Student: The target is a DUF3168 domain-containing protein from Accumulibacter sp., with this sequence: MATFDDPVALFDDPREWFDGGVAGLLQDVLAPLAPLAVGGLWNLRAAQNTPAPYIVWQRIVAVVNNSTTGASNLQNVRVQIDAYAPDALTAATLGESIQIAMAESAINNVCLSAQDFFEDDTHLYRVSQDFSLWLT

The starting design is a 90-residue minibinder: SFDFLFGLSDERVEELIYRAAEGRGGRKSKRLSRRRADRIVRLSRAMRREIRENPDDKIARANYEQLMIPLLRVYFGAKNPDELRRAIEQ

Predicted complex (target, then binder):
């Protein structure tokens, strides 16, 4: 694709990628989700006319975790990962595929919640899942 | 190739999903909750029916593979079709 927007491929400087903060680490951790959907993986919002199904993730800024152990070696981050699809079966299937892929991740994580929505504007089904990750 | 998945009966596939829930898939630290297993079984039935009714629908087949192949990889520890075939024959 000559003019394809690919948020996983936005970085072209390896030093910035490796020196990047939490956002860079999240992109590395979540990159394996991209092939689960033909429309790929997007941070915050998918490009206009992205083919469904697709996945959108975002970091949740308000993280409430007051752990006094392990804080020096671990950073707890919350992310929302949304599966968008043109029908309910595909959206639910993609949601389960995301949970399975996250279980395969080297980064300790847990799915905290899952909710089903229908987006009137786009006529897409959305399965929205919150994950807690422990980054090192 | 993971094409052998489509030759399995619905009953056999459901057995594999429930083995993952019981922790009998071979991965020590991985298991699938019973509630998730029940949900995945319902999804598998619906997806396999869709594929049988629409054999030319490559999207439905891809969606099923993207659910089942990672599930089997994560919960049975199989990295290729031969390892998986051996694991499920136990």

How does it sit on the target?

Tutor: The prediction gives it no reliable placement. Keep in mind that every structure and binding verdict here is computed, not measured. Each mutant is compared with the parent sequence, meaning the best design so far.

Student: Do the binder substitutions P70M and L71V together strengthen its hold on the target?

Tutor: No, predicted binding gets weaker. In helix 4, a rigid proline becomes a flexible methionine, and its neighbour becomes smaller. Neither parent nor mutant docks convincingly, so contacts cannot explain the decline.

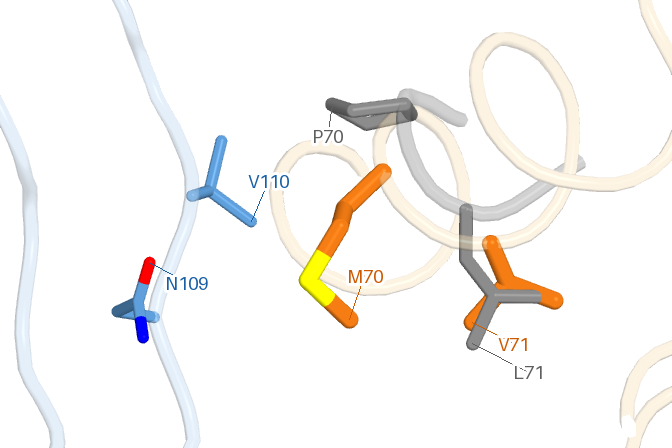
P70M and L71V near target Asn109 and Val110, with the old binder overlaid on the new pose; in close-ups, old side chains are gray, new ones orange and target residues blue. In every panel, a dashed line is a polar contact in that particular model; the text goes by what most predictions agree on, which may be fewer bonds.

Student: Does pairing L71V with V74L sacrifice binding strength?

Tutor: Yes, some predicted strength is lost. This exchanges leucine and valine within helix 4, and the placement remains uncertain. Both mutants share L71V, but it never appears alone, so it cannot take the blame.

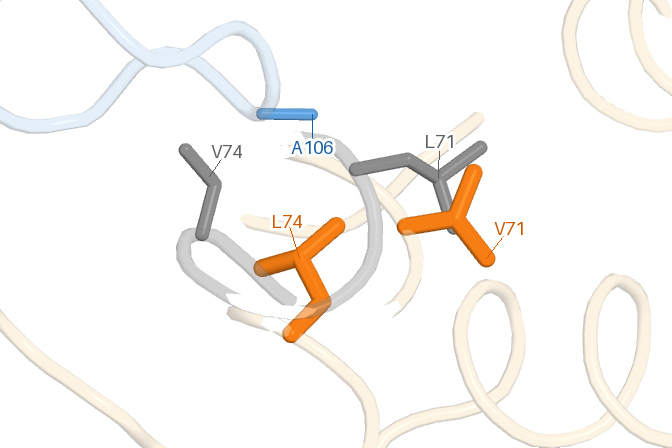
V74L and L71V near target Ala106, with the old binder overlaid on the new pose.

Student: I'm tempted to drop V74T from the panel. Would that mean missing a better binder?

Tutor: No, drop it; modelled binding declines. Threonine keeps valine's branched shape but replaces a methyl with a hydroxyl. There is still no dependable interface to interpret.

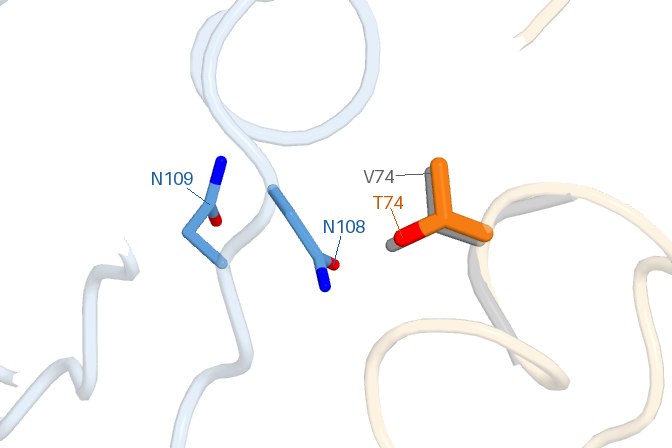
V74T near target Asn108 and Asn109, with the old binder overlaid on the new pose.

Student: Does L71D make the binder–target association less stable?

Tutor: Yes, it is predicted to be less stable. A charged aspartate is generally less comfortable than leucine in the middle of a helix, but without a settled pose that explanation is only a guess.

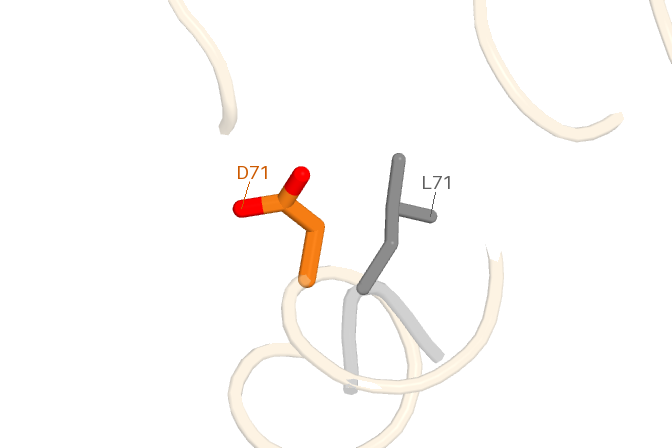
L71D, with the old binder overlaid on the new pose and no target residue close enough to draw.

Student: Is R36H with Q66L favourable or unfavourable for binding?

Tutor: Unfavourable, as modelled. Helix 3 gives up a long, positive side chain and helix 4 a polar amide. The binder again finds no clear site, so the starting design remains the parent sequence.

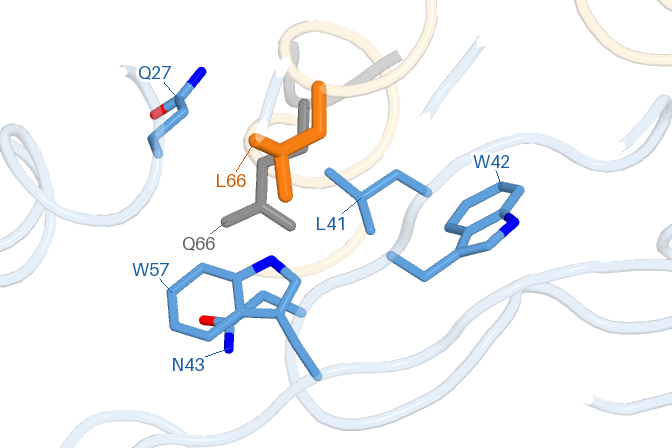
Q66L near target Gln27, Trp42 and Trp57, with the old binder overlaid on the new pose.

Student: Does Q66N strengthen the binder's hold?

Tutor: Yes, predicted binding becomes far stronger, and a confident pose appears. Binder Asn66 hydrogen-bonds to the backbone of target Pro35 and Leu36 and rests against Leu36, while its own backbone bonds to target Ser97. Asparagine is one methylene shorter than glutamine, which plausibly puts its amide at the right reach. This mutant becomes the parent sequence.

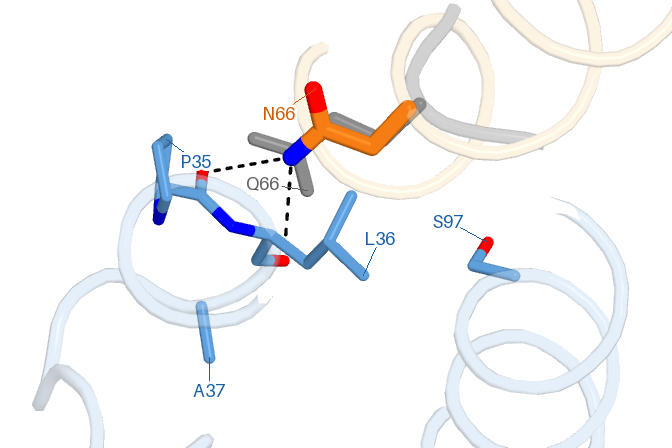
Q66N with target Pro35, Leu36, Ala37 and Ser97.

Student: Does K30T sacrifice binding strength?

Tutor: Yes, a great deal in the prediction. From a binder loop, Lys30 donates a hydrogen bond to the backbone of target Ala103. Threonine is probably too short to span that gap, and the mutant has no dependable pose.

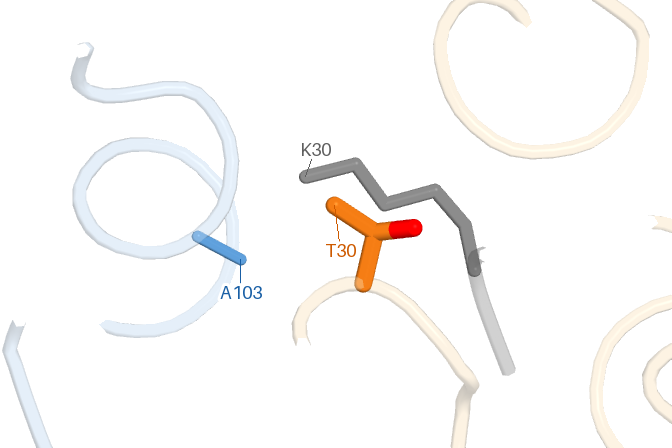
K30T near target Ala103, with the mutant overlaid on the parent's pose.

Student: Would leaving out N66D mean missing a better binder?

Tutor: No, predicted binding falls sharply, and the docking becomes uncertain. Aspartate matches asparagine in size but cannot donate a side-chain hydrogen bond. Facing backbone carbonyls around target Pro35 and Leu36, it would likely offer repulsion where the amide offers a donor.

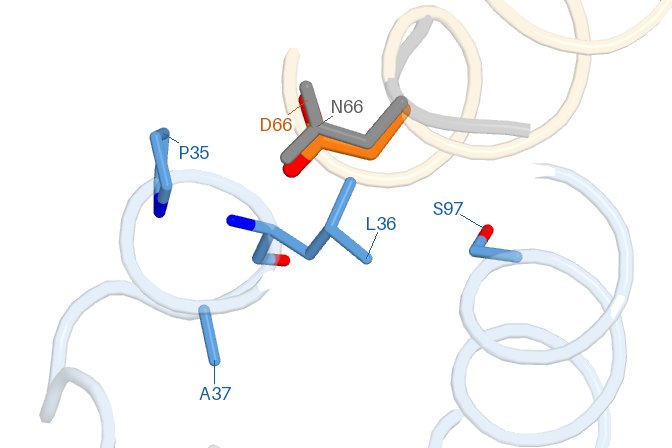
N66D near target Pro35, Leu36 and Ser97, with the mutant overlaid on the parent's pose.

Student: Does P70L make the association less stable?

Tutor: No, the modelled association becomes more stable. Binder Pro70 only grazes target Ile100, whereas Leu70 nestles among target Leu36, Ser97, Ile100 and Ala101. It seems to fill a largely nonpolar patch, and removing proline may also steady helix 4.

Elsewhere, binder Asn63 gains a hydrogen bond to the backbone of target Thr90. Binder Asn66 loses its bond to target Pro35, and the backbones of Asn66 and Leu67 let go of target Ser97. P70L joins Q66N in the parent sequence.

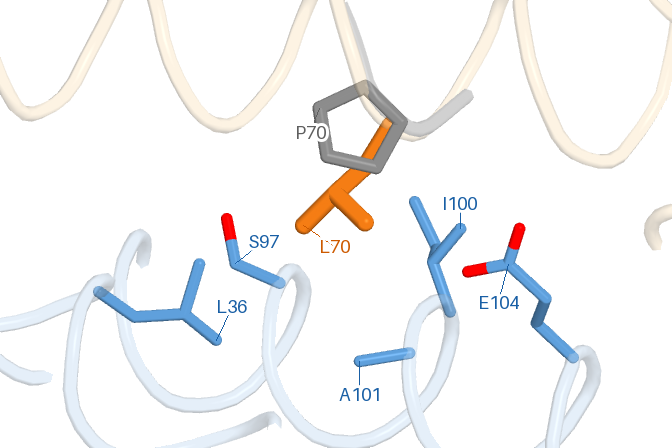
P70L with target Leu36, Ser97, Ile100 and Ala101.

Student: Is L43F with N66M favourable or unfavourable?

Tutor: Strongly unfavourable in the prediction, with no reliable pose left. Binder Leu43, on helix 3, lies against target Ala92 and Glu96, where a ring might crowd. Methionine also cannot reproduce the side-chain bond from Asn66 to target Leu36. Either change could be responsible.

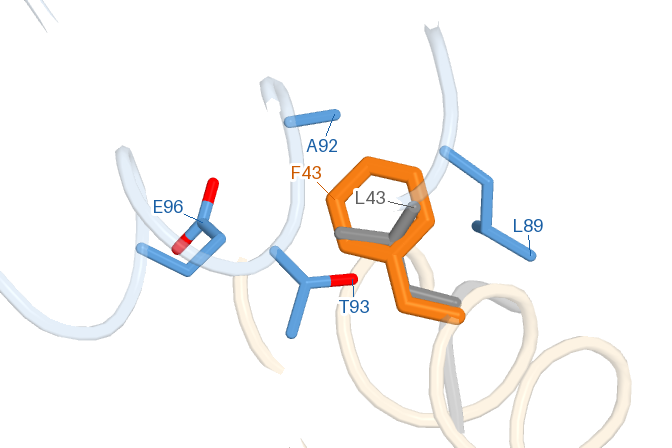
L43F with target Leu89, Ala92, Thr93 and Glu96.

Student: Does L70F strengthen the hold on the target?

Tutor: No, computed binding gets much weaker and the placement turns uncertain. Phenylalanine is hydrophobic too, but its broad, rigid ring may not fit where leucine sits, between target Leu36 and the helix bearing Ile100.

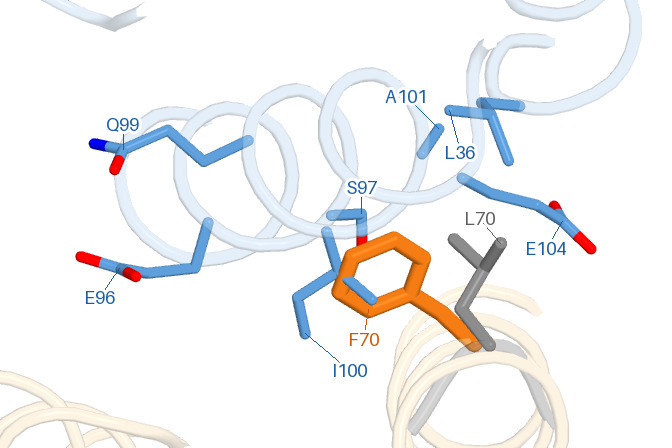
L70F near target Leu36, Ser97, Ile100 and Ala101, with the mutant overlaid on the parent's pose.

Student: Does I59A cost binding strength?

Tutor: Yes, the predicted loss is large. Ile59, on binder helix 4, leans on Pro53 in a target loop. With alanine the binder shifts: Ala59 merely brushes target Val38, and binder Asn66 stops packing against target Leu36. Isoleucine's bulk apparently helps hold the helix in position.

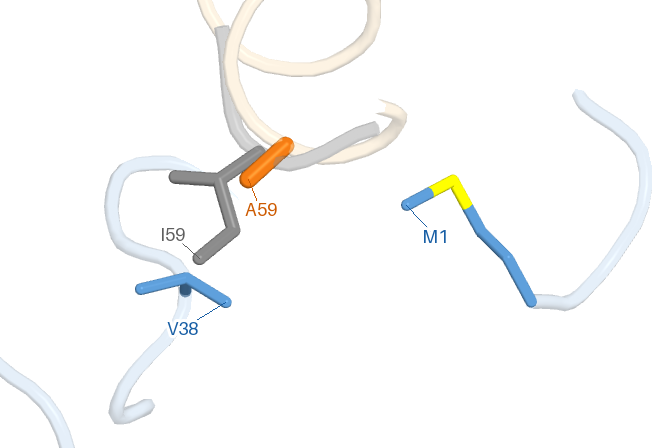
I59A near target Met1 and Val38, with the old binder overlaid on the new pose.

Student: If I drop I40Y, do I miss a better binder?

Tutor: No, it is expected to bind far less well. Ile40, on binder helix 3, rests against target Glu96. Tyrosine may be too bulky for that spot, and the mutant no longer docks convincingly.

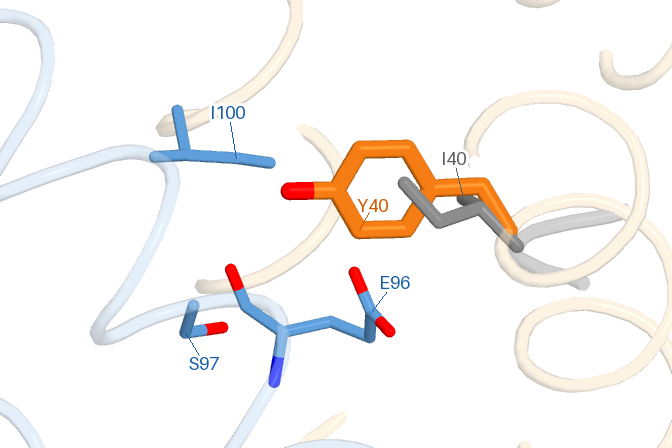
I40Y near target Glu96, Ser97 and Ile100, with the mutant overlaid on the parent's pose.

Student: Does L70E destabilise the association?

Tutor: Yes, severely in the model, leaving no trustworthy pose. In leucine's place, glutamate would bury a charge against target Leu36, Ile100 and Ala101, close to the like-charged Glu104. That is probably too costly.

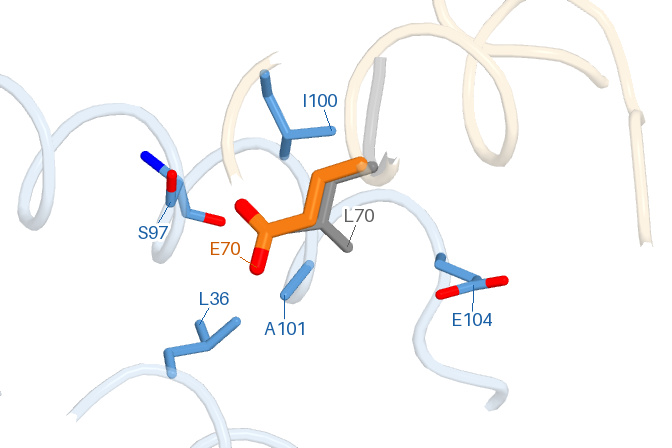
L70E near target Leu36, Ile100, Ala101 and Glu104, with the mutant overlaid on the parent's pose.

Student: Is L70A favourable or unfavourable?

Tutor: Very unfavourable, by prediction, and the defined pose is lost. Alanine suits a helix well but cannot fill leucine's space. That suggests Leu70 contributes through packing, beyond simply replacing a proline.

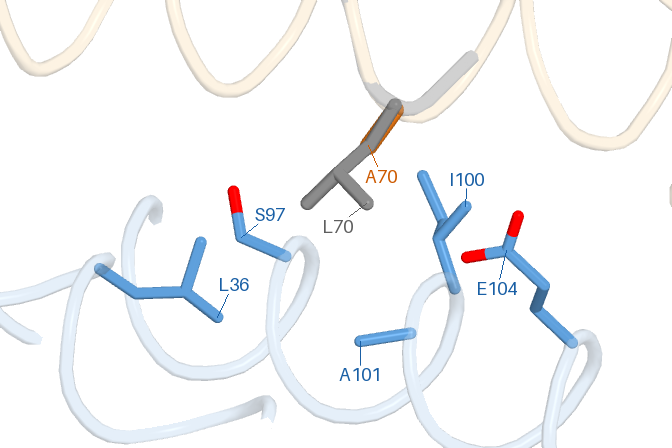
L70A near target Leu36, Ser97, Ile100 and Ala101, with the mutant overlaid on the parent's pose.

Student: Does R39Q strengthen binding?

Tutor: No, modelled binding is much weaker. Arg39, on binder helix 3, forms a salt bridge with target Glu96. Neutral Gln39 keeps no lasting target contact and the binder moves, so the charge pair probably helps fix its position.

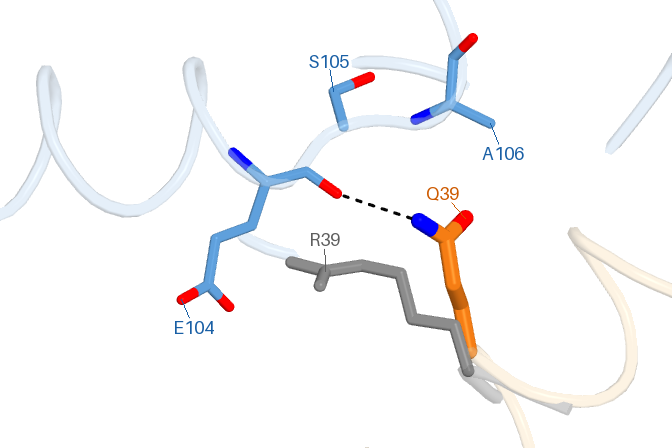
R39Q near target Glu104, Ser105 and Ala106, with the old binder overlaid on the new pose.

Student: Does combining E50R and N63T sacrifice binding strength?

Tutor: No, predicted strength improves. Glu50, on binder helix 3, has no consistent target partner. Arg50 forms a salt bridge with target Asp87, lies against Leu89 and hydrogen-bonds to Thr90, making use of both its charge and its length. On helix 4, Thr63 keeps Asn63's packing against target Thr93 but gives up the bond to the Thr90 backbone.

The new contacts make arginine an appealing explanation, but neither substitution appears alone, so the credit belongs to the pair. Both enter the parent sequence.

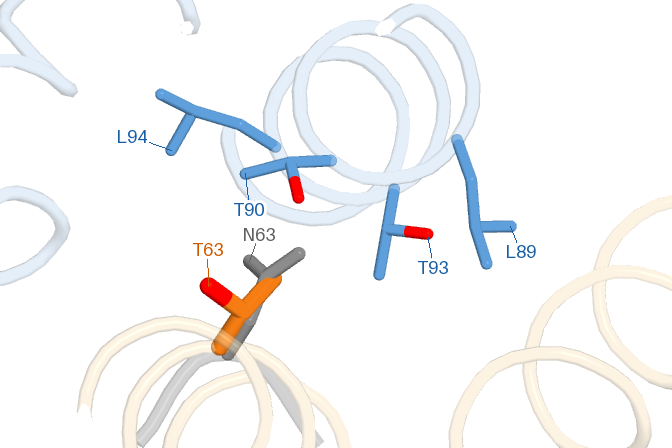
N63T with target Leu89, Thr90, Thr93 and Leu94.

Student: I'm tempted to drop I40W. Would I miss a better binder?

Tutor: No, computed binding declines steeply. Trp40 fails to keep isoleucine's contact with target Glu96, and the binder shifts. Binder Lys30 loses its bond to target Ala103, while binder Arg36 and Arg50 stop packing against target Gln99 and Leu89, respectively. As with tyrosine, there seems to be too little room for a large ring.

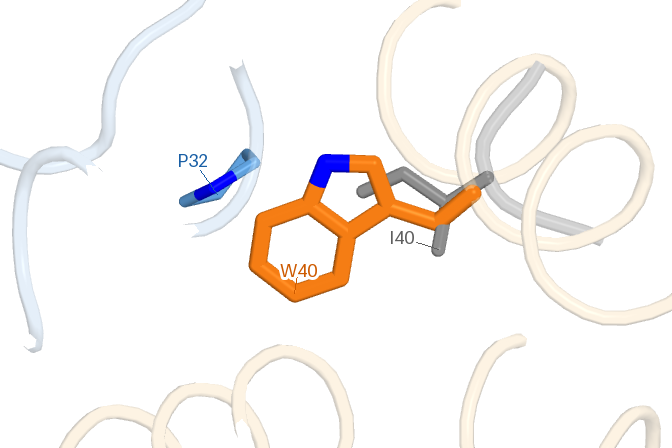
I40W near target Pro32, with the old binder overlaid on the new pose.

Student: Do R73F and Y75F together make the association less stable?

Tutor: Yes, far less stable in the prediction, with no assured placement. On binder helix 4, Arg73 forms a salt bridge with target Glu104, and Tyr75 rests on target Ile100. The mutant removes both the charge and tyrosine's hydroxyl. Losing the salt bridge is a plausible cause, but the effects cannot be separated.

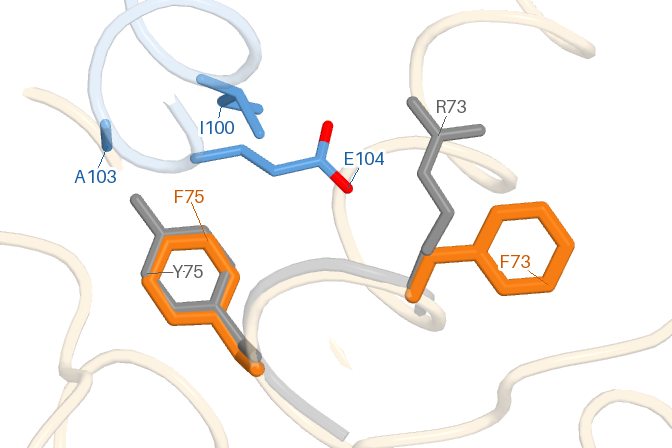
R73F and Y75F near target Ile100, Ala103 and Glu104, with the mutant overlaid on the parent's pose.

Student: Which design comes out best overall?

Tutor: The one carrying E50R, N63T, Q66N and P70L. It has a confidently modelled interface and is predicted to bind far better than the starting design. Its sequence is: SFDFLFGLSDERVEELIYRAAEGRGGRKSKRLSRRRADRIVRLSRAMRRRIRENPDDKIARATYENLMILLLRVYFGAKNPDELRRAIEQ

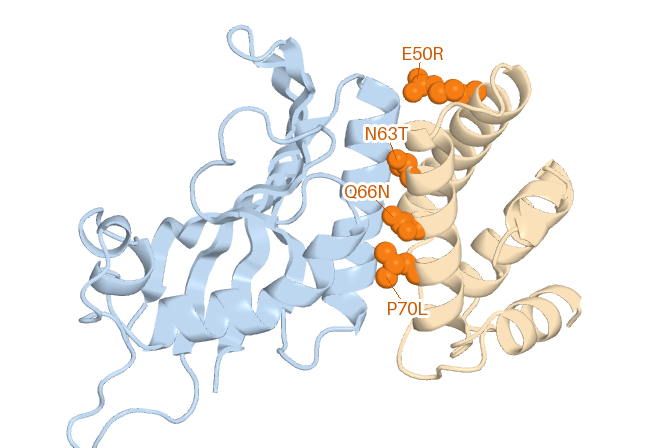
The whole final complex, with the target pale blue, the binder pale orange and side chains that differ from the start shown as orange spheres.

Student: So what does this target want from a binder?

Tutor: The predictions favour binder helices 3 and 4 lying against the target's helical stretch from Leu89 to Glu104 and reaching across to its Leu36. At binder position 66 they favour a short amide that can donate a hydrogen bond to the Leu36 backbone. At 70 they favour a medium-sized aliphatic side chain, leucine, against target Leu36, Ser97 and Ala101.

Nonpolar packing extends from there. Binder Ile40 meets target Glu96, and Ile59 meets target Pro53. Binder Leu43, Ala46, Met47, Thr63 and Leu67 cover target Leu89, Ala92 and Thr93, while binder Val74 and Tyr75 cover target Ile100, though these supporting roles rest on the modelled contacts alone.

Long, positive side chains suit the target's acidic residues: binder Arg36 and Arg39 at Glu96, Arg50 at Asp87 and Arg73 at Glu104. Of these, only Arg39 has the support of a single substitution. Binder Lys30 also reaches the backbone of target Ala103.

The predictions advise against large aromatic rings at 40 or 70, negative charge at 66 or 70, alanine at 59 or 70, and shorter, neutral replacements for Lys30 or Arg39.